The target was a CZB domain-containing protein from Pseudomonadota.

Target sequence: MSQLTELSQNLEQSITGASLLSNAELANLEELSLKLEVYKVLMGLSNLTAEQLPDYTECRLGQWYYAGEGKASFSKSSGYREMEKPHQAVHDNARNAVARFHNGDYDGALSALAAMEQANITVIKGMSHFLKL

Starting nanobody, numbered sequentially: QVQLVESGGGLVQAGGSLRLSCAASGSLFNIYSPGWYRQAPGKERELVAAITSGGDTYYADSVKGRFTISRDNAKNTVYLQMNSLKPEDTAVYYCNFRELISSGPLRLFKSYWGKGTPVTVSS

None of these binders was made or assayed; all structures and binding effects are computed predictions.

## Variant 1

Phenylalanine in place of the binder's Tyr58, histidine in place of Leu106 and tyrosine in place of Arg107 were predicted to impair binding severely. Phe58 kept its predecessor's contacts. In CDR3, His106 gained a hydrogen bond to target Ser33 but left Pro54, while Tyr107 lacked the arginine's hydrogen bonds to target Glu30 and Glu58. Either loss may have loosened the loop.

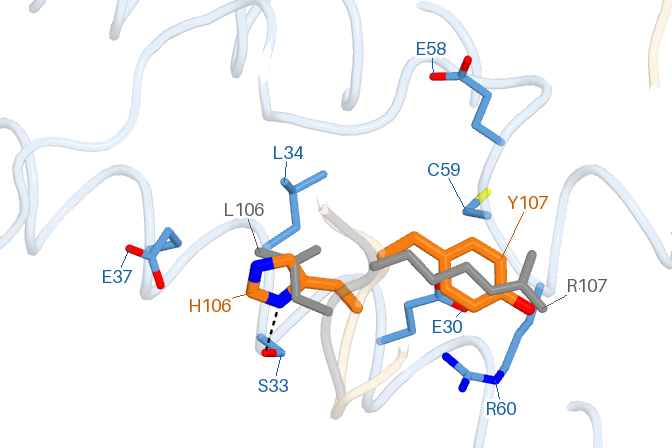
Histidine in place of Leu106 and tyrosine in place of Arg107, with old side chains gray, new ones orange and target residues, including Ser33 and Glu58, blue. Only one of the repeated predictions is pictured each time, with dashes for its possible hydrogen bonds; the text counts only contacts that most of the models share.

## Variant 2

With glutamine in place of Tyr32 and asparagine in place of both Arg107 and Leu108, the binder ranked far worse than the starting design. It could not be placed reliably on the target. Tyr32 and Leu108 had rested against target Glu58 and Leu48, respectively, and smaller polar side chains may have filled those sites poorly.

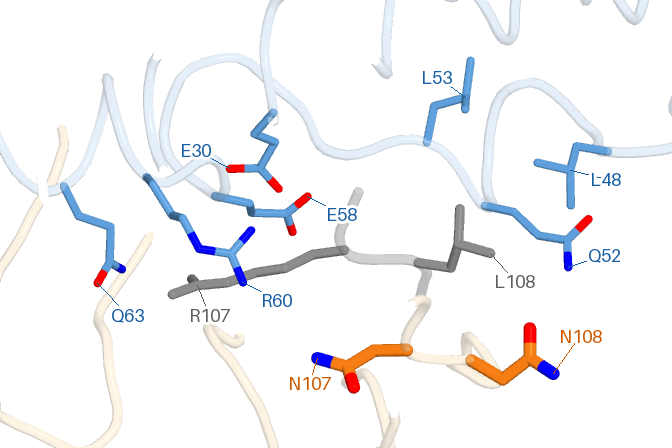
Asparagine in place of Arg107 and Leu108, overlaid on the earlier pose near target Glu30, Leu48 and Glu58.

## Variant 3

Leucine in place of both Gly104 and Phe109, with isoleucine in place of Ser111, gave lower predicted affinity than the starting design. The binder docked differently. Its backbone at 104 bonded to target Lys40 instead of Arg60, and position 109 lost its backbone pairing with Gln52. Ile111 found new contacts around target Glu58, apparently without compensating.

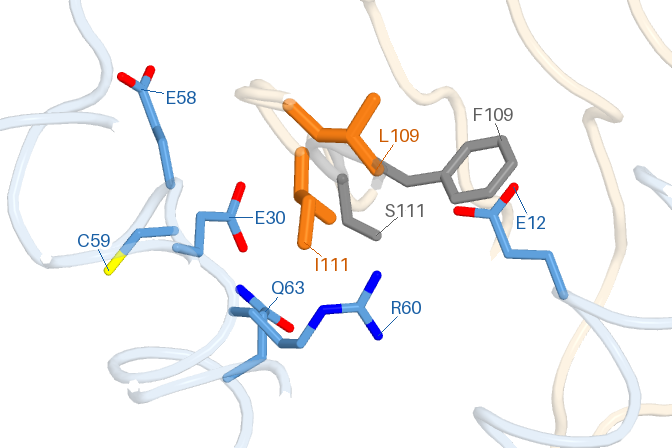
Leucine in place of Phe109 and isoleucine in place of Ser111 near target Glu58 and Arg60, with the old binder overlaid on the new pose.

## Variant 4

Glutamine in place of the binder's Ser33, isoleucine in place of Leu108 and arginine in place of Lys110 were predicted to improve binding. In CDR1, Ser33 had hydrogen-bonded to target Glu58; the longer glutamine lay against that residue and bonded to Thr57. Ile108 still touched target Leu48, Arg110 made no lasting contact, and binder Ser111 settled against target Glu51. No substitution could be credited alone, and all three entered the best design so far.

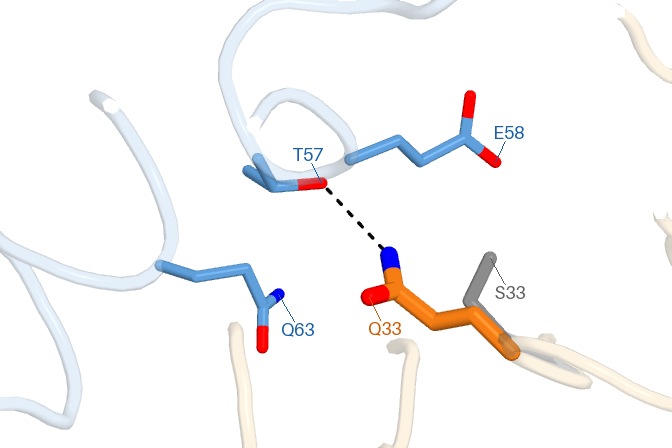
Glutamine in place of Ser33, beside target Thr57, Glu58 and Gln63.

## Variant 5

Phenylalanine in place of Pro105 left predicted affinity essentially unchanged. Like proline, it touched target Leu29 and bonded to Arg60 through its backbone, so the larger ring found no new partner. Proline stayed.

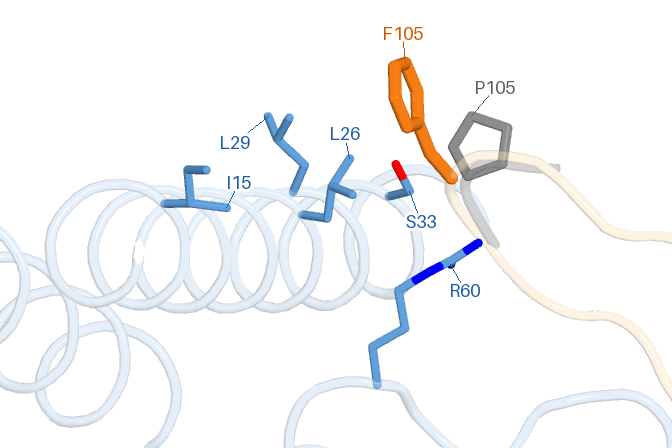
Phenylalanine in place of Pro105, near target Leu26, Leu29 and Arg60.

## Variant 6

A variant with glutamate in place of Asp56, isoleucine in place of Arg107 and phenylalanine in place of Ile108 was far inferior by the score to the best design so far. No dependable binding mode emerged. Isoleucine has no side-chain hydrogen bond donor, and phenylalanine may have been too bulky beside target Leu48, but neither effect was isolated.

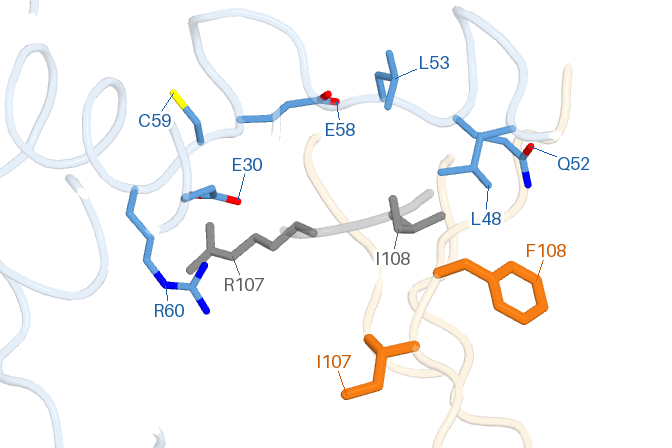
Isoleucine in place of Arg107 and phenylalanine in place of Ile108, overlaid on the earlier pose near target Leu48 and Glu58.

## Variant 7

Proline in place of Arg107 ranked worse. It leaned against target Glu30 and Pro54, but the hydrogen bonds to Glu30 and Glu58 disappeared, consistent with proline having neither a backbone NH nor a polar side chain. Nearby, binder Gly104 lost its bond to target Arg60 and Pro105 left Leu29, suggesting that the disturbance spread along the loop.

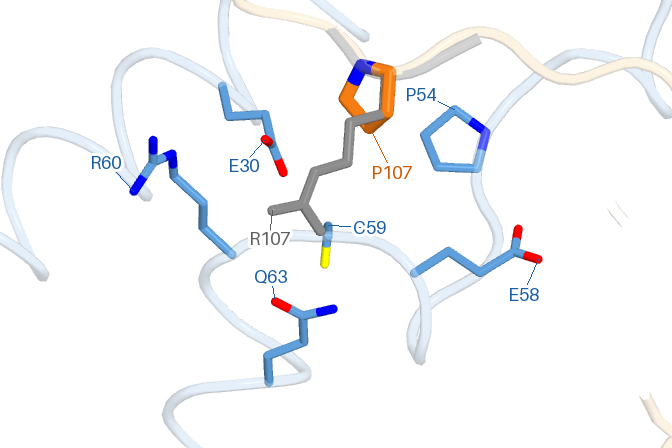
Proline in place of Arg107, among target Glu30, Pro54 and Glu58.

## Variant 8

Predicted affinity was much lower with histidine in place of Phe109. The phenylalanine had covered target Pro54 and Glu58 while pairing with the backbone of Gln52; with histidine, the complex had no convincing arrangement. A smaller, more polar ring was probably a poor substitute on this surface.

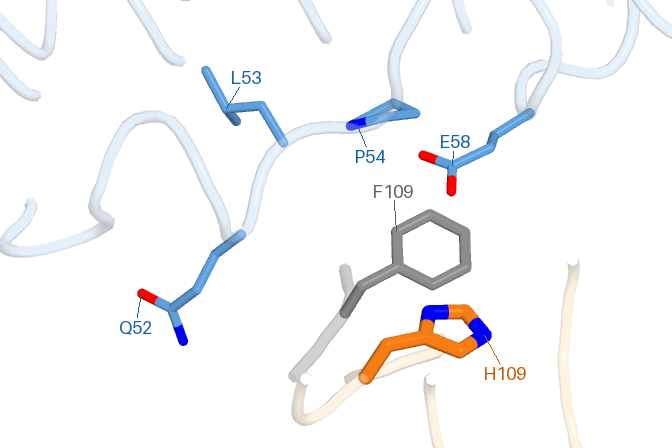
Histidine in place of Phe109, overlaid on the earlier pose near target Gln52, Pro54 and Glu58.

## Variant 9

Phenylalanine in place of Tyr32, asparagine in place of Thr52 and tyrosine in place of Pro105 were together superior by the score. Phe32 stayed against target Glu58 without tyrosine's hydrogen bond, and position 52 still only grazed Gln63. Tyr105 reached target Leu26 as well as Leu29, extending the hydrophobic contact. Binder Arg98 also gained packing against target Glu58, and Arg107 a bond to Gln63, though two contacts elsewhere were lost. Since phenylalanine at 105 had changed little, a ring alone seemed insufficient to explain the gain. This became the best design so far.

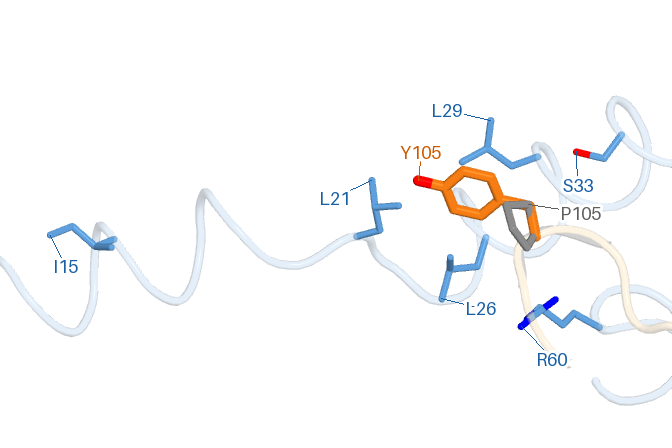
Tyrosine in place of Pro105, near target Leu26, Leu29 and Arg60.

## Variant 10

Threonine in place of Asn52, histidine in place of Tyr58 and phenylalanine in place of Leu106 ranked much worse. His58 traded target Tyr66 for Tyr56. Phe106 reached target Glu30 and Leu48 but left Pro54, and binder residues 104 and 105 lost their backbone bonds to target Arg60. The bulkier ring may have displaced the loop, though the other substitutions could have contributed.

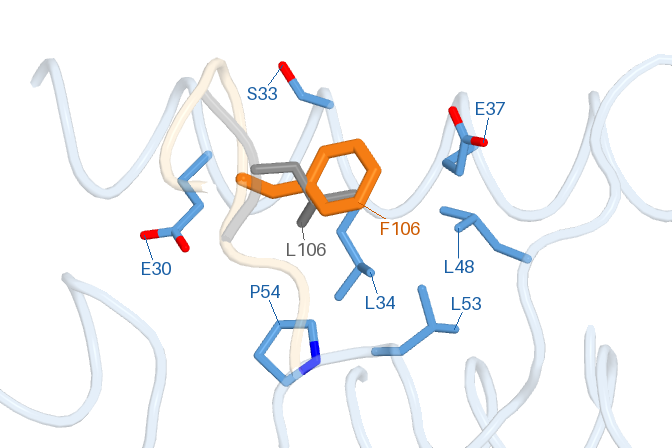
Phenylalanine in place of Leu106, among target Glu30, Leu34, Leu48 and Pro54.

## Variant 11

Alanine in place of Arg98, threonine in place of Leu106 and methionine in place of Phe109 were predicted to impair binding greatly. The binder shifted to another pose. Alanine could not reproduce the arginine's salt bridge to target Glu58 or its bonds to the backbone of Glu51 and Leu53. Thr106 exchanged packing for hydrogen bonds to target Glu37 and Lys40, and Met109 moved to Glu30. Three likely anchors had changed at once.

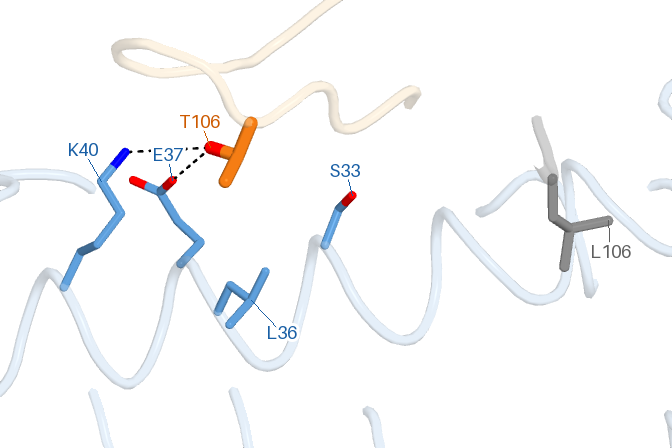
Threonine in place of Leu106 near target Glu37 and Lys40, with the old binder overlaid on the new pose.

## Variant 12

Lysine in place of Pro34 gave higher predicted affinity and was carried into the best design so far. Neither residue touched the target consistently, although binder Tyr58 gained a hydrogen bond and packing with target Tyr56. Any benefit was presumably indirect, perhaps through freeing the CDR1 backbone.

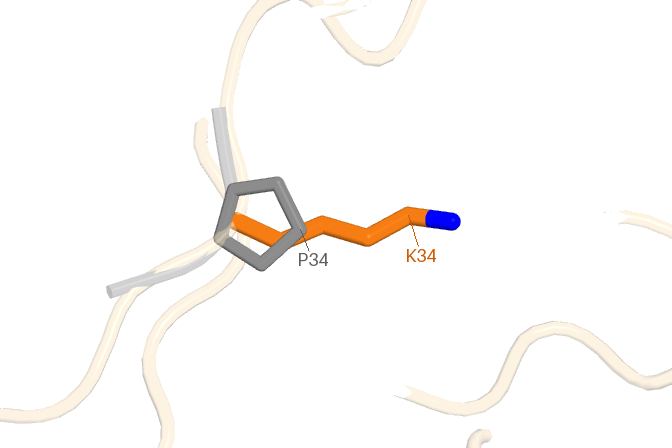
Lysine in place of Pro34, with no target residue close enough to be drawn.

## Variant 13

Asparagine in place of Ile108 was far inferior by the score. Isoleucine had sat against target Leu48, whereas the polar amide left the binder without a reliable pose. This single substitution suggested that the hydrophobic contact mattered greatly.

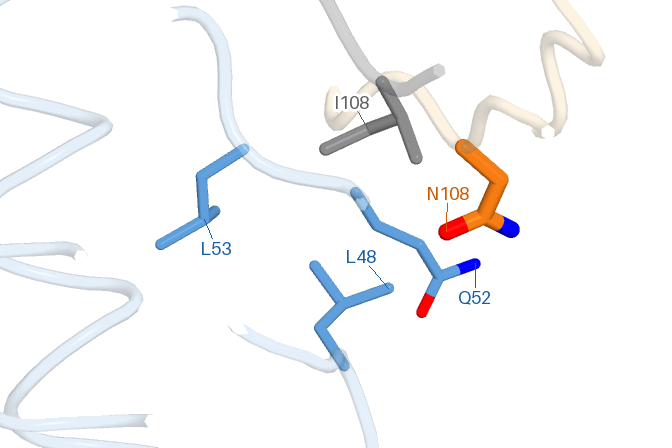
Asparagine in place of Ile108, overlaid on the earlier pose near target Leu48 and Leu53.

## Variant 14

Leucine in place of Ile108 ranked about level with the best design so far. It preserved the contact with target Leu48, and binder Ser111 added a hydrogen bond to target Glu51 without evident benefit. Either aliphatic isomer seemed suitable, and isoleucine was retained.

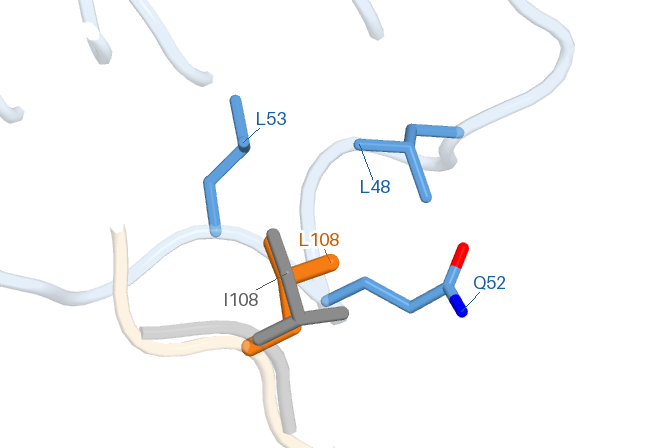
Leucine in place of Ile108, beside target Leu48, Gln52 and Leu53.

## Variant 15

With valine in place of Phe109, predicted affinity was far lower. Valine kept the backbone pairing with target Gln52 and touched Pro54, but no longer reached Glu58. Binder Arg98 also lost its packing against that glutamate. As with histidine, the site appeared to need a larger nonpolar surface.

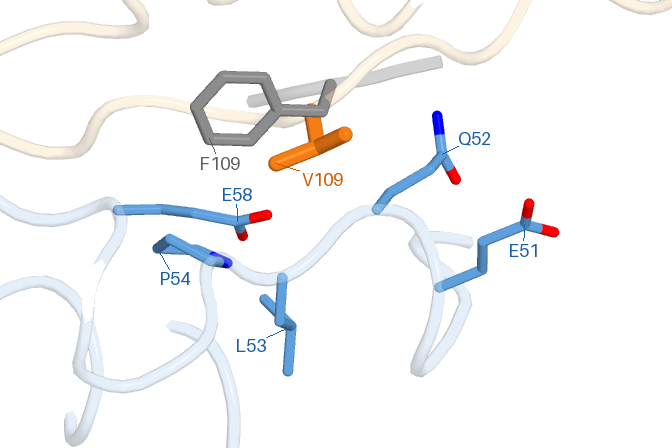
Valine in place of Phe109, near target Gln52, Pro54 and Glu58.

## Variant 16

Tyrosine in place of Gln33, glutamate in place of the binder's Tyr58 and asparagine in place of Arg107 ranked far worse. Tyr33 lacked the bond to target Thr57, and the new glutamate lost hold of Tyr56 and Thr57. Asn107 kept the bonds to target Glu30 and Glu58 but not Gln63, and binder Tyr105 lost its bond to target Arg60. These losses apparently outweighed any relief from removing a positive charge beside Arg60.

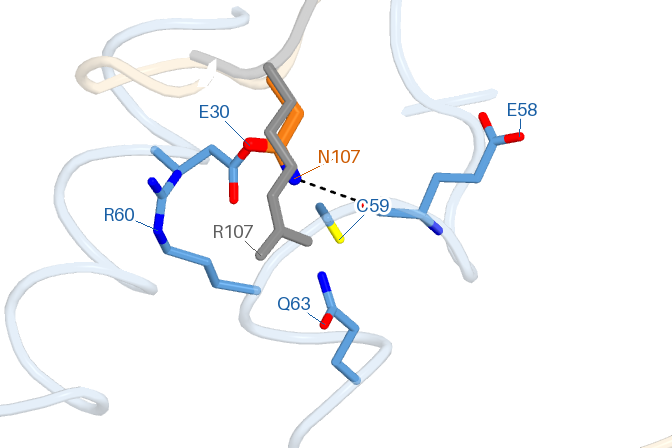
Asparagine in place of Arg107, near target Glu30, Glu58, Arg60 and Gln63.

## The final design and its target

Variant 12 was the overall best, ranking far better than the start with a confidently predicted interface. It carried Phe32, Gln33, Lys34, Asn52, Tyr105, Ile108 and Arg110.

Final sequence: QVQLVESGGGLVQAGGSLRLSCAASGSLFNIFQKGWYRQAPGKERELVAAINSGGDTYYADSVKGRFTISRDNAKNTVYLQMNSLKPEDTAVYYCNFRELISSGYLRIFRSYWGKGTPVTVSS

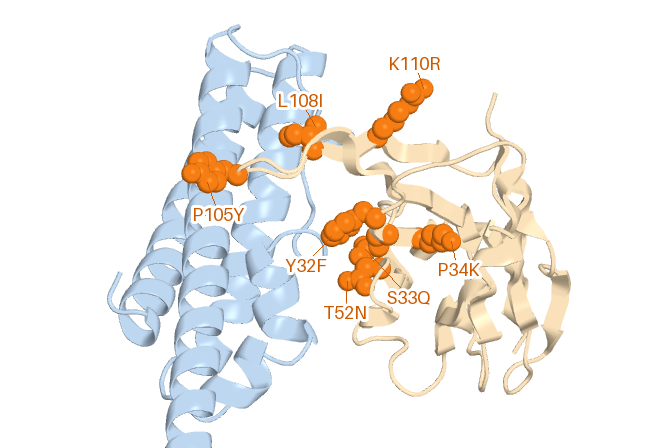
The final complex, with the target pale blue, the binder pale orange and side chains that differ from the start as orange spheres.

The predictions favored an interface carried by CDR3. The clearest preferences were for binder leucine or isoleucine at 108 against target Leu48, phenylalanine at 109 over Pro54 and Glu58, and arginine at 107 bonding to Glu30, Glu58 and Gln63. Combined substitutions gave weaker support for keeping binder Arg98 paired with target Glu58, Leu106 against Leu34 and Pro54, and Tyr58 beside Tyr56 and Thr57.

The binder's edges were more adaptable: the best-ranked design had Gln33 bonding to target Thr57, Tyr105 covering Leu26 and Leu29, and Lys34 outside the interface. The predictions argued against a polar residue at binder position 108, a smaller one at 109, proline at 107, and changes that pull the backbone at 104 and 105 away from target Arg60.